# Side-chain replacements in a minibinder against a CENP-V/GFA domain

The site on this bacterial CENP-V/GFA domain-containing protein posed a mixed chemical problem: aromatic and small nonpolar side chains lay among charged groups and exposed loop backbone. A binder had to cover the former while leaving the latter with polar partners or access to water.

Target sequence: MNIHGHCHCGAIRFTALIDPAKVFACHCTDCQMMSGAPFRAVVPVAAGDFELTGTPKVYVKTAQSGNRRAQGFCGDCGTPIYATSAENPAFYGLRLGCIDERAQLAPSKQVWLQSAMPWLHGLGDVPGTAGQ

Starting 91-residue minibinder: GIEEIAQRLARLILRASGNEPNFGDVIVDIHNRAKGYESPRERLRVIRRILRERSDDQEIIQVVEDALESGDEELIERLVEVFAEFYGMMV

Structure prediction before any mutation:
Amino acid sequence: MNIHGHCHCGAIRFTALIDPAKVFACHCTDCQMMSGAPFRAVVPVAAGDFELTGTPKVYVKTAQSGNRRAQGFCGDCGTPIYATSAENPAFYGLRLGCIDERAQLAPSKQVWLQSAMPWLHGLGDVPGTAGQ
Amino acid sequence: GIEEIAQRLARLILRASGNEPNFGDVIVDIHNRAKGYESPRERLRVIRRILRERSDDQEIIQVVEDALESGDEELIERLVEVFAEFYGMMV
């Protein structure tokens, strides 16, 4: 599946060839904090199938696994774009929210359920409106 | 070159992770058993053994076997890193 994405301000744009069956949700506390959301939806892609224009700002953190992870985001508008290895990336984890085709990319797997927000199960029962 | 082979391996790993319901467990087994060795060659030999035991993806196995047969230490180290990176992304 060919997908297109961009940050909110448009300074960063990307394309990728992805498998929609590989999309997953991560509930770890780092993902919650770095996304500013109760979980982070991730679209994995091989590095050779990902092309980006613009210059993301990068934050590097050592994960609990010991791996050094690089978080790419737009330095102008703050939009999270990807996570990858800090050295010689073989994979990118793309952020679902900046992908144009995101409505077709429902997660098929969840990880780190031990830290998932317990209220996520009831969200569909919370009163809502179609607009504001 | 080395990066072309690494990119092919990355695509094959993503394919296997979708085609084999237990491939995530294979990646965890690889991480736990290979990390006990400092030599990239010994790590890739362990990876080959686990893949032969637990994966049906013959193309991944062939990429790993060809790297070991080549004796190219830079390639061997790079392929070990690709498996470790996938573990870090999915786990």

All structures and outcomes were computed, with each effect inferred by comparing predicted interfaces, and none was measured.

Initially, binder residues Ala10, Ile13 and Leu14 in helix 1 and Val82, Glu85, Phe86 and Met89 in helix 5 surrounded target Phe91. Binder Gln7 and Arg11 reached target Gly48 and Asp49, respectively. Each trial modified the baseline, the best design up to that point, which began as the starting sequence.

## Trial 1: p.Gly18Val + p.Glu85Asp

These replacements left predicted affinity essentially unchanged. Binder Val18, in helix 1, rested against target Ala21 and Lys22, and neighbouring Ser17 gained a hydrogen bond to that lysine. In helix 5, Asp85 kept the glutamate's hydrogen bonds to the backbone of target Ala90 and Phe91. It formed a salt bridge with target Arg69 but lost contact with Ser85 and Pro89, so gains and losses may have cancelled.

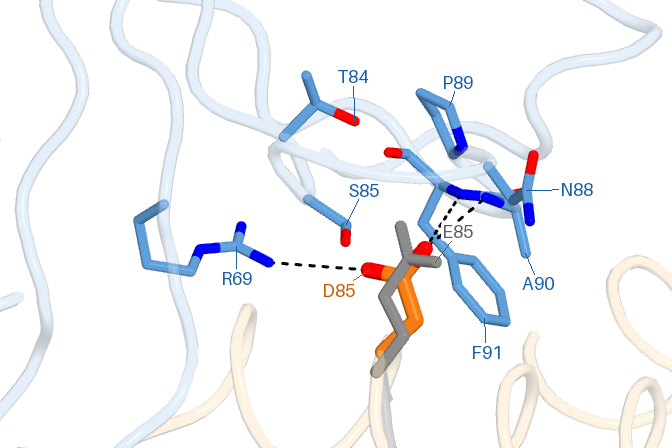
Binder p.Glu85Asp near target Arg69, Ala90 and Phe91, with the old side chain gray, the new one orange and target residues blue. Here and below, any dashes link polar atoms that lie close in one sampled model; the text follows the consensus of the predictions, so the two can differ.

## Trial 2: p.Arg11Leu + p.Met89Tyr

The modelled interaction became much weaker with this pair, and no reliable binding geometry emerged. Leucine could not reproduce the salt bridge from binder Arg11 to target Asp49. Tyrosine put a rigid ring where flexible Met89 had fitted against target Pro44 and Phe91. Either change could have been responsible.

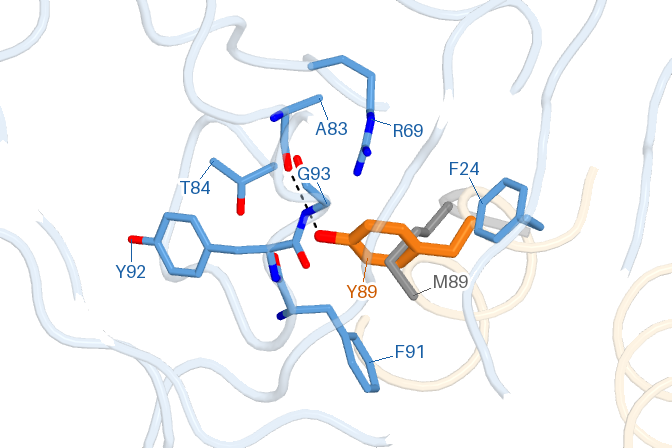
Binder p.Met89Tyr, shown with target residues including Phe24, Phe91 and Tyr92.

## Trial 3: p.Arg11His + p.Leu14Asp + p.Arg15Tyr + p.Glu85Phe

Predicted affinity fell sharply, and the binder could not be placed with confidence. Binder Leu14 had covered target Pro44, Val45, Ala46 and Phe91, a nonpolar patch where aspartate would be costly to bury. The set also removed the Arg11 charge and the Glu85 carboxylate, whereas binder Arg15 had only grazed target Lys22. The individual effects were inseparable.

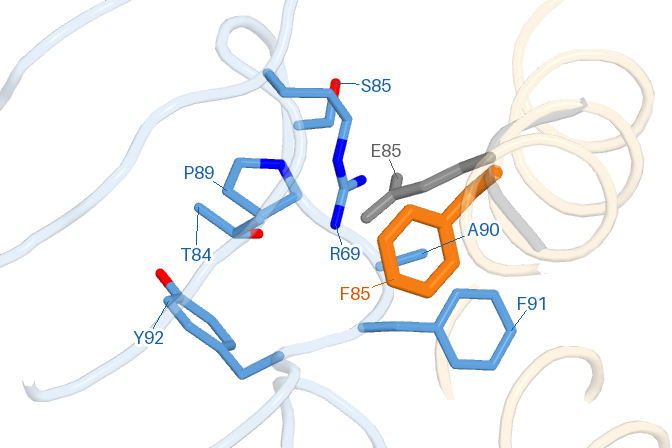
Binder p.Glu85Phe, laid onto the earlier design's pose, near target Arg69, Ala90 and Phe91.

## Trial 4: p.Ala84Asp + p.Glu85Tyr

A large decrease in predicted affinity followed these adjacent helix 5 replacements, leaving the pose uncertain. Binder Ala84 had made only marginal contact with target Asn67. Tyrosine at 85 plausibly fitted poorly against the backbone that glutamate had bonded to, although the new charge at 84 may also have mattered.

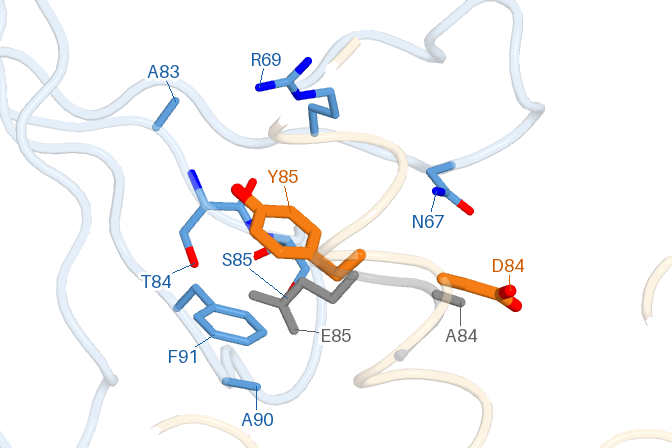
Binder p.Ala84Asp + p.Glu85Tyr with target Asn67, Arg69, Ala90 and Phe91.

## Trial 5: p.Glu85Val + p.Phe86Leu

This combination greatly weakened the modelled interaction and gave no dependable pose. Valine's side chain cannot hydrogen-bond, and leucine removed the binder ring that had lain against target Phe91. Polar and nonpolar contacts around the same target residue were thus probably disturbed together.

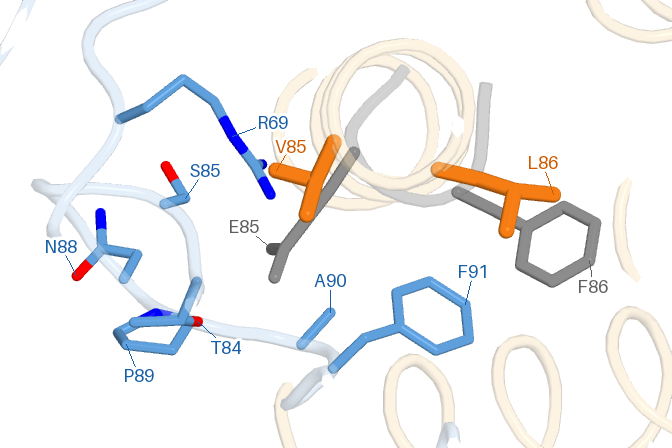
Binder p.Glu85Val + p.Phe86Leu beside target Pro89, Ala90 and Phe91.

## Trial 6: p.Gly18Ser + p.Asn22Asp

Predicted affinity held about level. Binder Gly18 had scarcely reached target Lys22, while the serine hydrogen-bonded to target Asp19. Such a peripheral bond competes with water and may add little. Binder position 22, in helix 2, had no consistent target contact before or after.

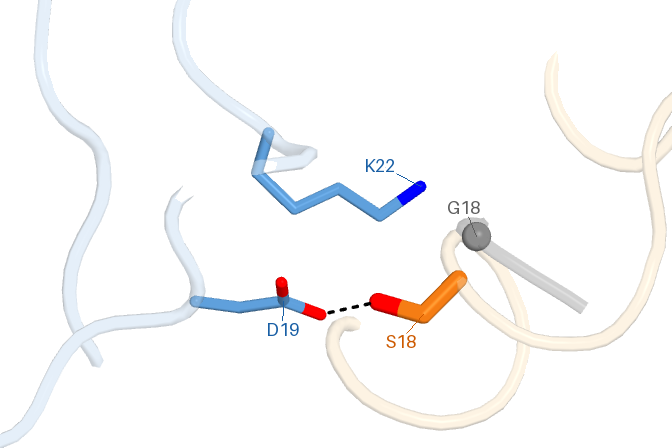
Binder p.Gly18Ser near target Asp19 and Lys22.

## Trial 7: p.Arg11Tyr + p.Arg15Leu + p.Phe86His + p.Gly88Val

The modelled interaction was far weaker, with no trustworthy arrangement of the chains. The binder lost the arginine that paired with target Asp49, and a more polar ring replaced Phe86 beside target Phe91. These seemed likelier causes than the changes at binder Arg15 and Gly88, which had only brushed the target, but none was isolated.

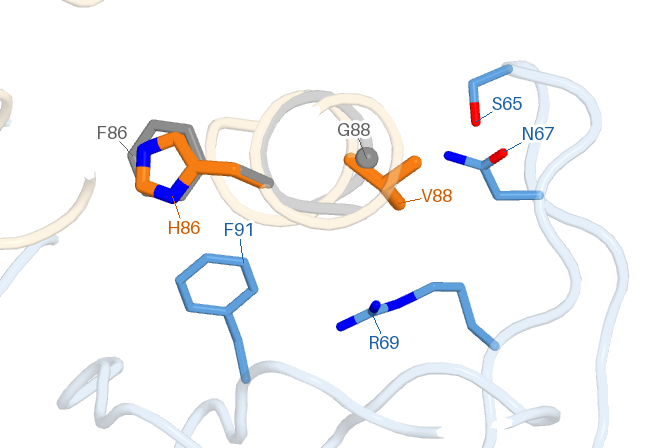
Binder p.Phe86His + p.Gly88Val, laid onto the earlier design's pose, with target Ser65, Asn67, Arg69 and Phe91.

## Trial 8: p.Gln7Gly + p.Arg11His + p.Gly18Lys + p.Val82Gln

These replacements cut predicted affinity steeply, and the complex remained unresolved. Glycine removed the binder side chain bonded to the backbone of target Gly48, and histidine was a short, mostly neutral substitute for Arg11. Binder Lys18 risked repulsion from target Lys22, while Gln82 put a polar amide where valine had met target Ala90 and Phe91.

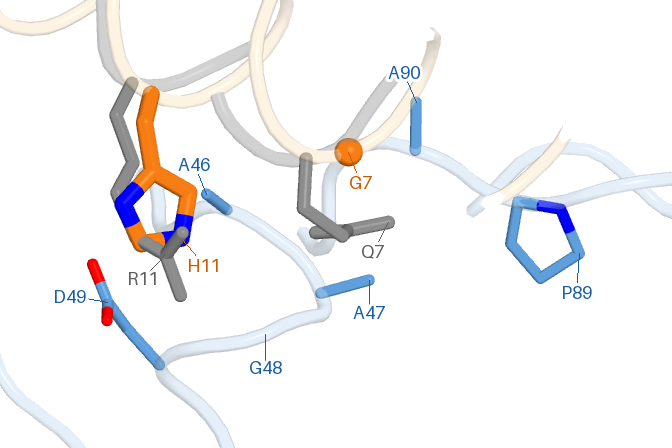
Binder p.Gln7Gly + p.Arg11His near target Ala46, Gly48 and Asp49.

## Trial 9: p.Arg11Asn + p.Val82Met

Predicted affinity decreased with this pair. Binder Asn11 only skimmed target Ala46 and Asp49, and the salt bridge disappeared. Binder Met82 kept the valine's contact with target Ala90 but not with Phe91. Both losses offered plausible explanations.

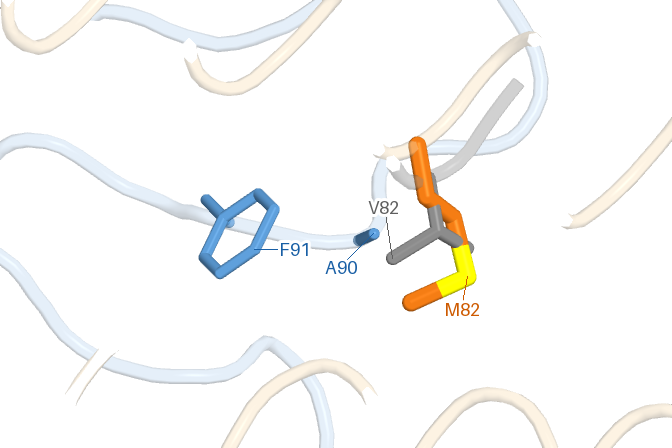
Binder p.Val82Met beside target Ala90 and Phe91.

## Trial 10: p.Ala6Val + p.Gly18Ser + p.His31Phe + p.Gly88Asp

The modelled interaction became stronger, and this variant became the baseline, carrying all four replacements forward. Where binder Gly88 had hardly met target Asn67, aspartate hydrogen-bonded to Ser65 and lay against Ala63 and Arg69, a polar, partly basic setting suited to a carboxylate. In helix 2, Phe31 reached target Ser65, whereas histidine had made no steady contact.

Binder Val6 lightly touched target Ala90, Ser18 again bonded to target Asp19, and Arg78 lost its backbone hydrogen bond to target Asn88. Because Ser18 had brought no evident benefit in trial 6, the wider coverage around target Ser65 was the likelier source of the gain.

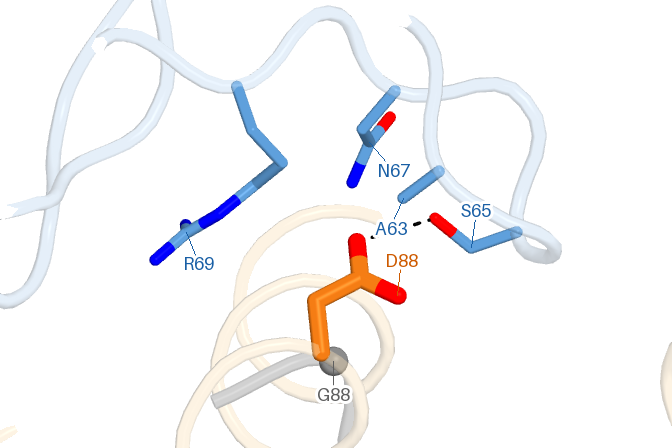
Binder p.Gly88Asp with target Ala63, Ser65, Asn67 and Arg69.

## Trial 11: p.Gln7Val + p.Ala10Val

Against the new baseline, predicted affinity dropped substantially. Binder Val7 lost the glutamine's packing and backbone hydrogen bond at target Gly48. Val10 added target Ala46 to the alanine's contacts with Ala90 and Phe91, yet binder Ser18 no longer bonded to Asp19, and Val82 left Ala90. The extra bulk may have displaced the helices, and β-branched valine also favors helices less than the residues it replaced.

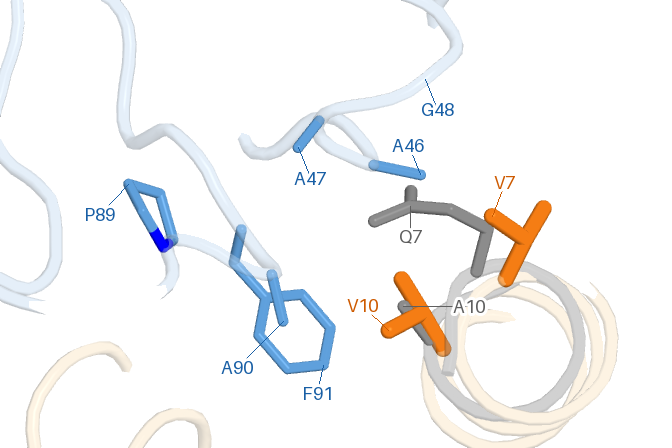
Binder p.Gln7Val + p.Ala10Val with target Ala46, Gly48, Ala90 and Phe91.

## Trial 12: p.Gln7Met + p.Leu14Met

The two methionines made no appreciable difference to the modelled interaction. Binder Met7 lay against target Ala47 instead of bonding to Gly48, whose backbone gained a hydrogen bond from binder Arg11. Met14 lost the leucine's contacts with target Lys22 and Val45 but covered Pro44, Ala46 and Phe91, apparently preserving enough nonpolar packing.

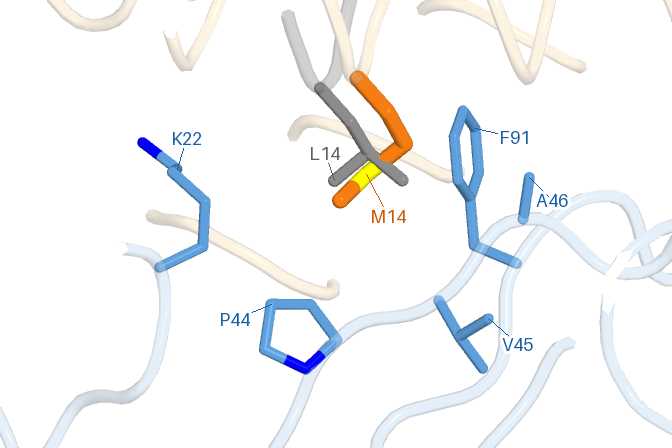
Binder p.Leu14Met against target Lys22, Pro44, Val45, Ala46 and Phe91.

## Trial 13: p.Ala10Tyr + p.Glu85His

Predicted affinity decreased greatly, and no credible pose was obtained. Tyrosine was probably too large for the space binder Ala10 occupied against target Ala90 and Phe91. Histidine removed the Glu85 carboxylate, which in this baseline both bonded to the target backbone and paired with Arg69.

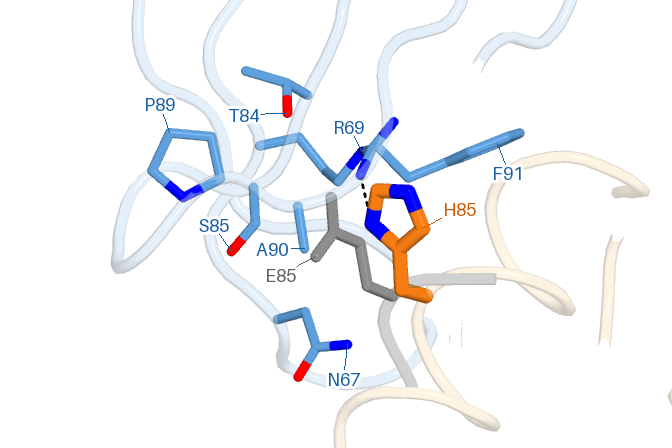
Binder p.Glu85His near target Arg69, Ala90 and Phe91.

## Trial 14: p.Gln7Ser + p.Met90Glu

The modelled interaction stayed about as strong. Binder Ser7 gave up the hydrogen bond to target Gly48, suggesting that this bond was dispensable. At the end of helix 5, Glu90 contacted target Phe24 as methionine had, perhaps through its methylene groups.

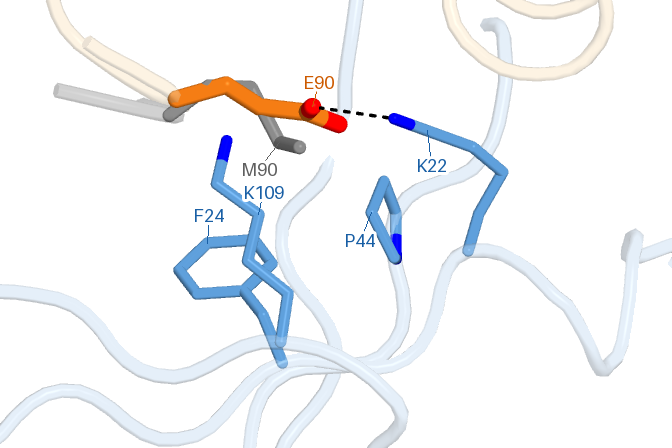
Binder p.Met90Glu with target Lys22, Phe24, Pro44 and Lys109.

## Trial 15: p.Met90Val + p.Val91Ile

These C-terminal replacements were roughly neutral for predicted affinity. Binder Val90 retained the contact with target Phe24. Ile91 only grazed target Trp112, losing the valine's backbone hydrogen bond to it, so the terminus appeared tolerant of change.

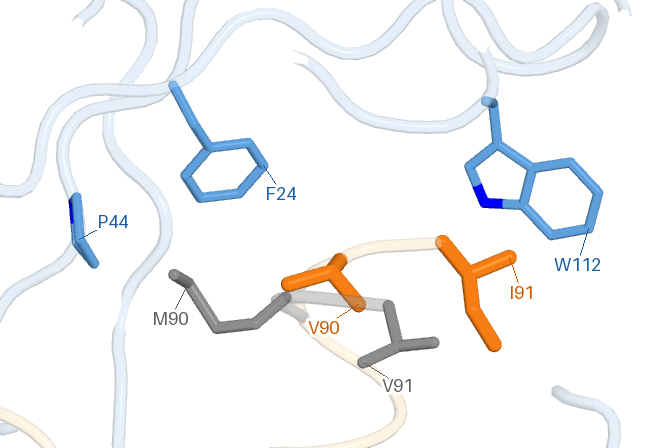
Binder p.Met90Val + p.Val91Ile near target Phe24, Pro44 and Trp112.

## Trial 16: p.Gln7His + p.Ile13Met

Predicted affinity increased, and both replacements were kept. Binder His7 stayed against target Gly48 but exchanged the glutamine's backbone bond for a hydrogen bond to Asp49, a good acceptor for an imidazole NH. Met13 touched target Phe91 less than isoleucine had, binder Ala10 left Ala90, and the Ser18 bond to Asp19 was lost. The new bond to Asp49 was the most visible explanation, although histidine was not tested alone.

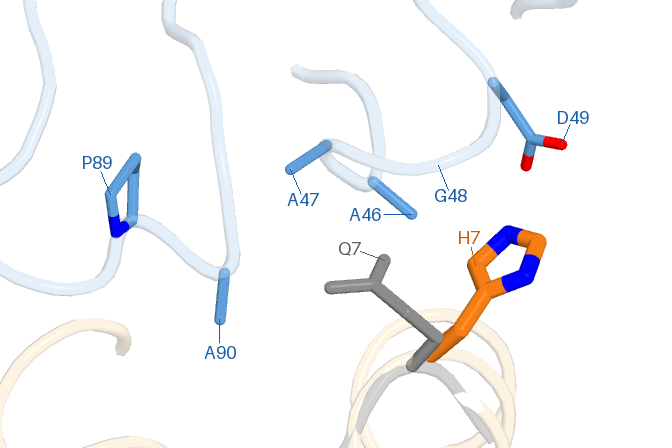
Binder p.Gln7His with target Ala46, Gly48 and Asp49.

## Final design

The best design came from trial 16 and carried p.Ala6Val + p.Gln7His + p.Ile13Met + p.Gly18Ser + p.His31Phe + p.Gly88Asp. Its interface was modelled with confidence, and its predicted affinity far exceeded that of the starting design.

Final sequence: GIEEIVHRLARLMLRASSNEPNFGDVIVDIFNRAKGYESPRERLRVIRRILRERSDDQEIIQVVEDALESGDEELIERLVEVFAEFYDMMV

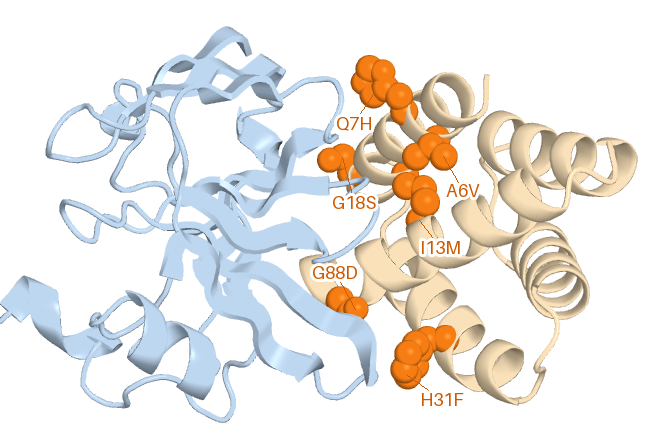
The final complex, with the target pale blue, the binder pale orange and side chains that differ from the start as orange spheres.

## What the predictions favored

The predictions favored a nonpolar enclosure around target Phe91: small alanine at binder position 10, leucine or methionine at 14, and Val82, Phe86 and Met89. Beside it, they favored a carboxylate at 85, glutamate or aspartate, bonded to the backbone of target Ala90 and Phe91.

On one flank, the preferred design met target Asp49 with Arg11 and His7. On the other, Asp88 bonded to target Ser65 and Asn67 next to Arg69, with Phe31 also against Ser65. Binder positions 18, 90 and 91 appeared more permissive.

Every variant that replaced Arg11, removed the acid at 85, enlarged Ala10 or replaced Phe86 had lower predicted affinity. These changes always came with others, so the individual assignments remained inferences, but they were the ones the predictions most consistently argued against.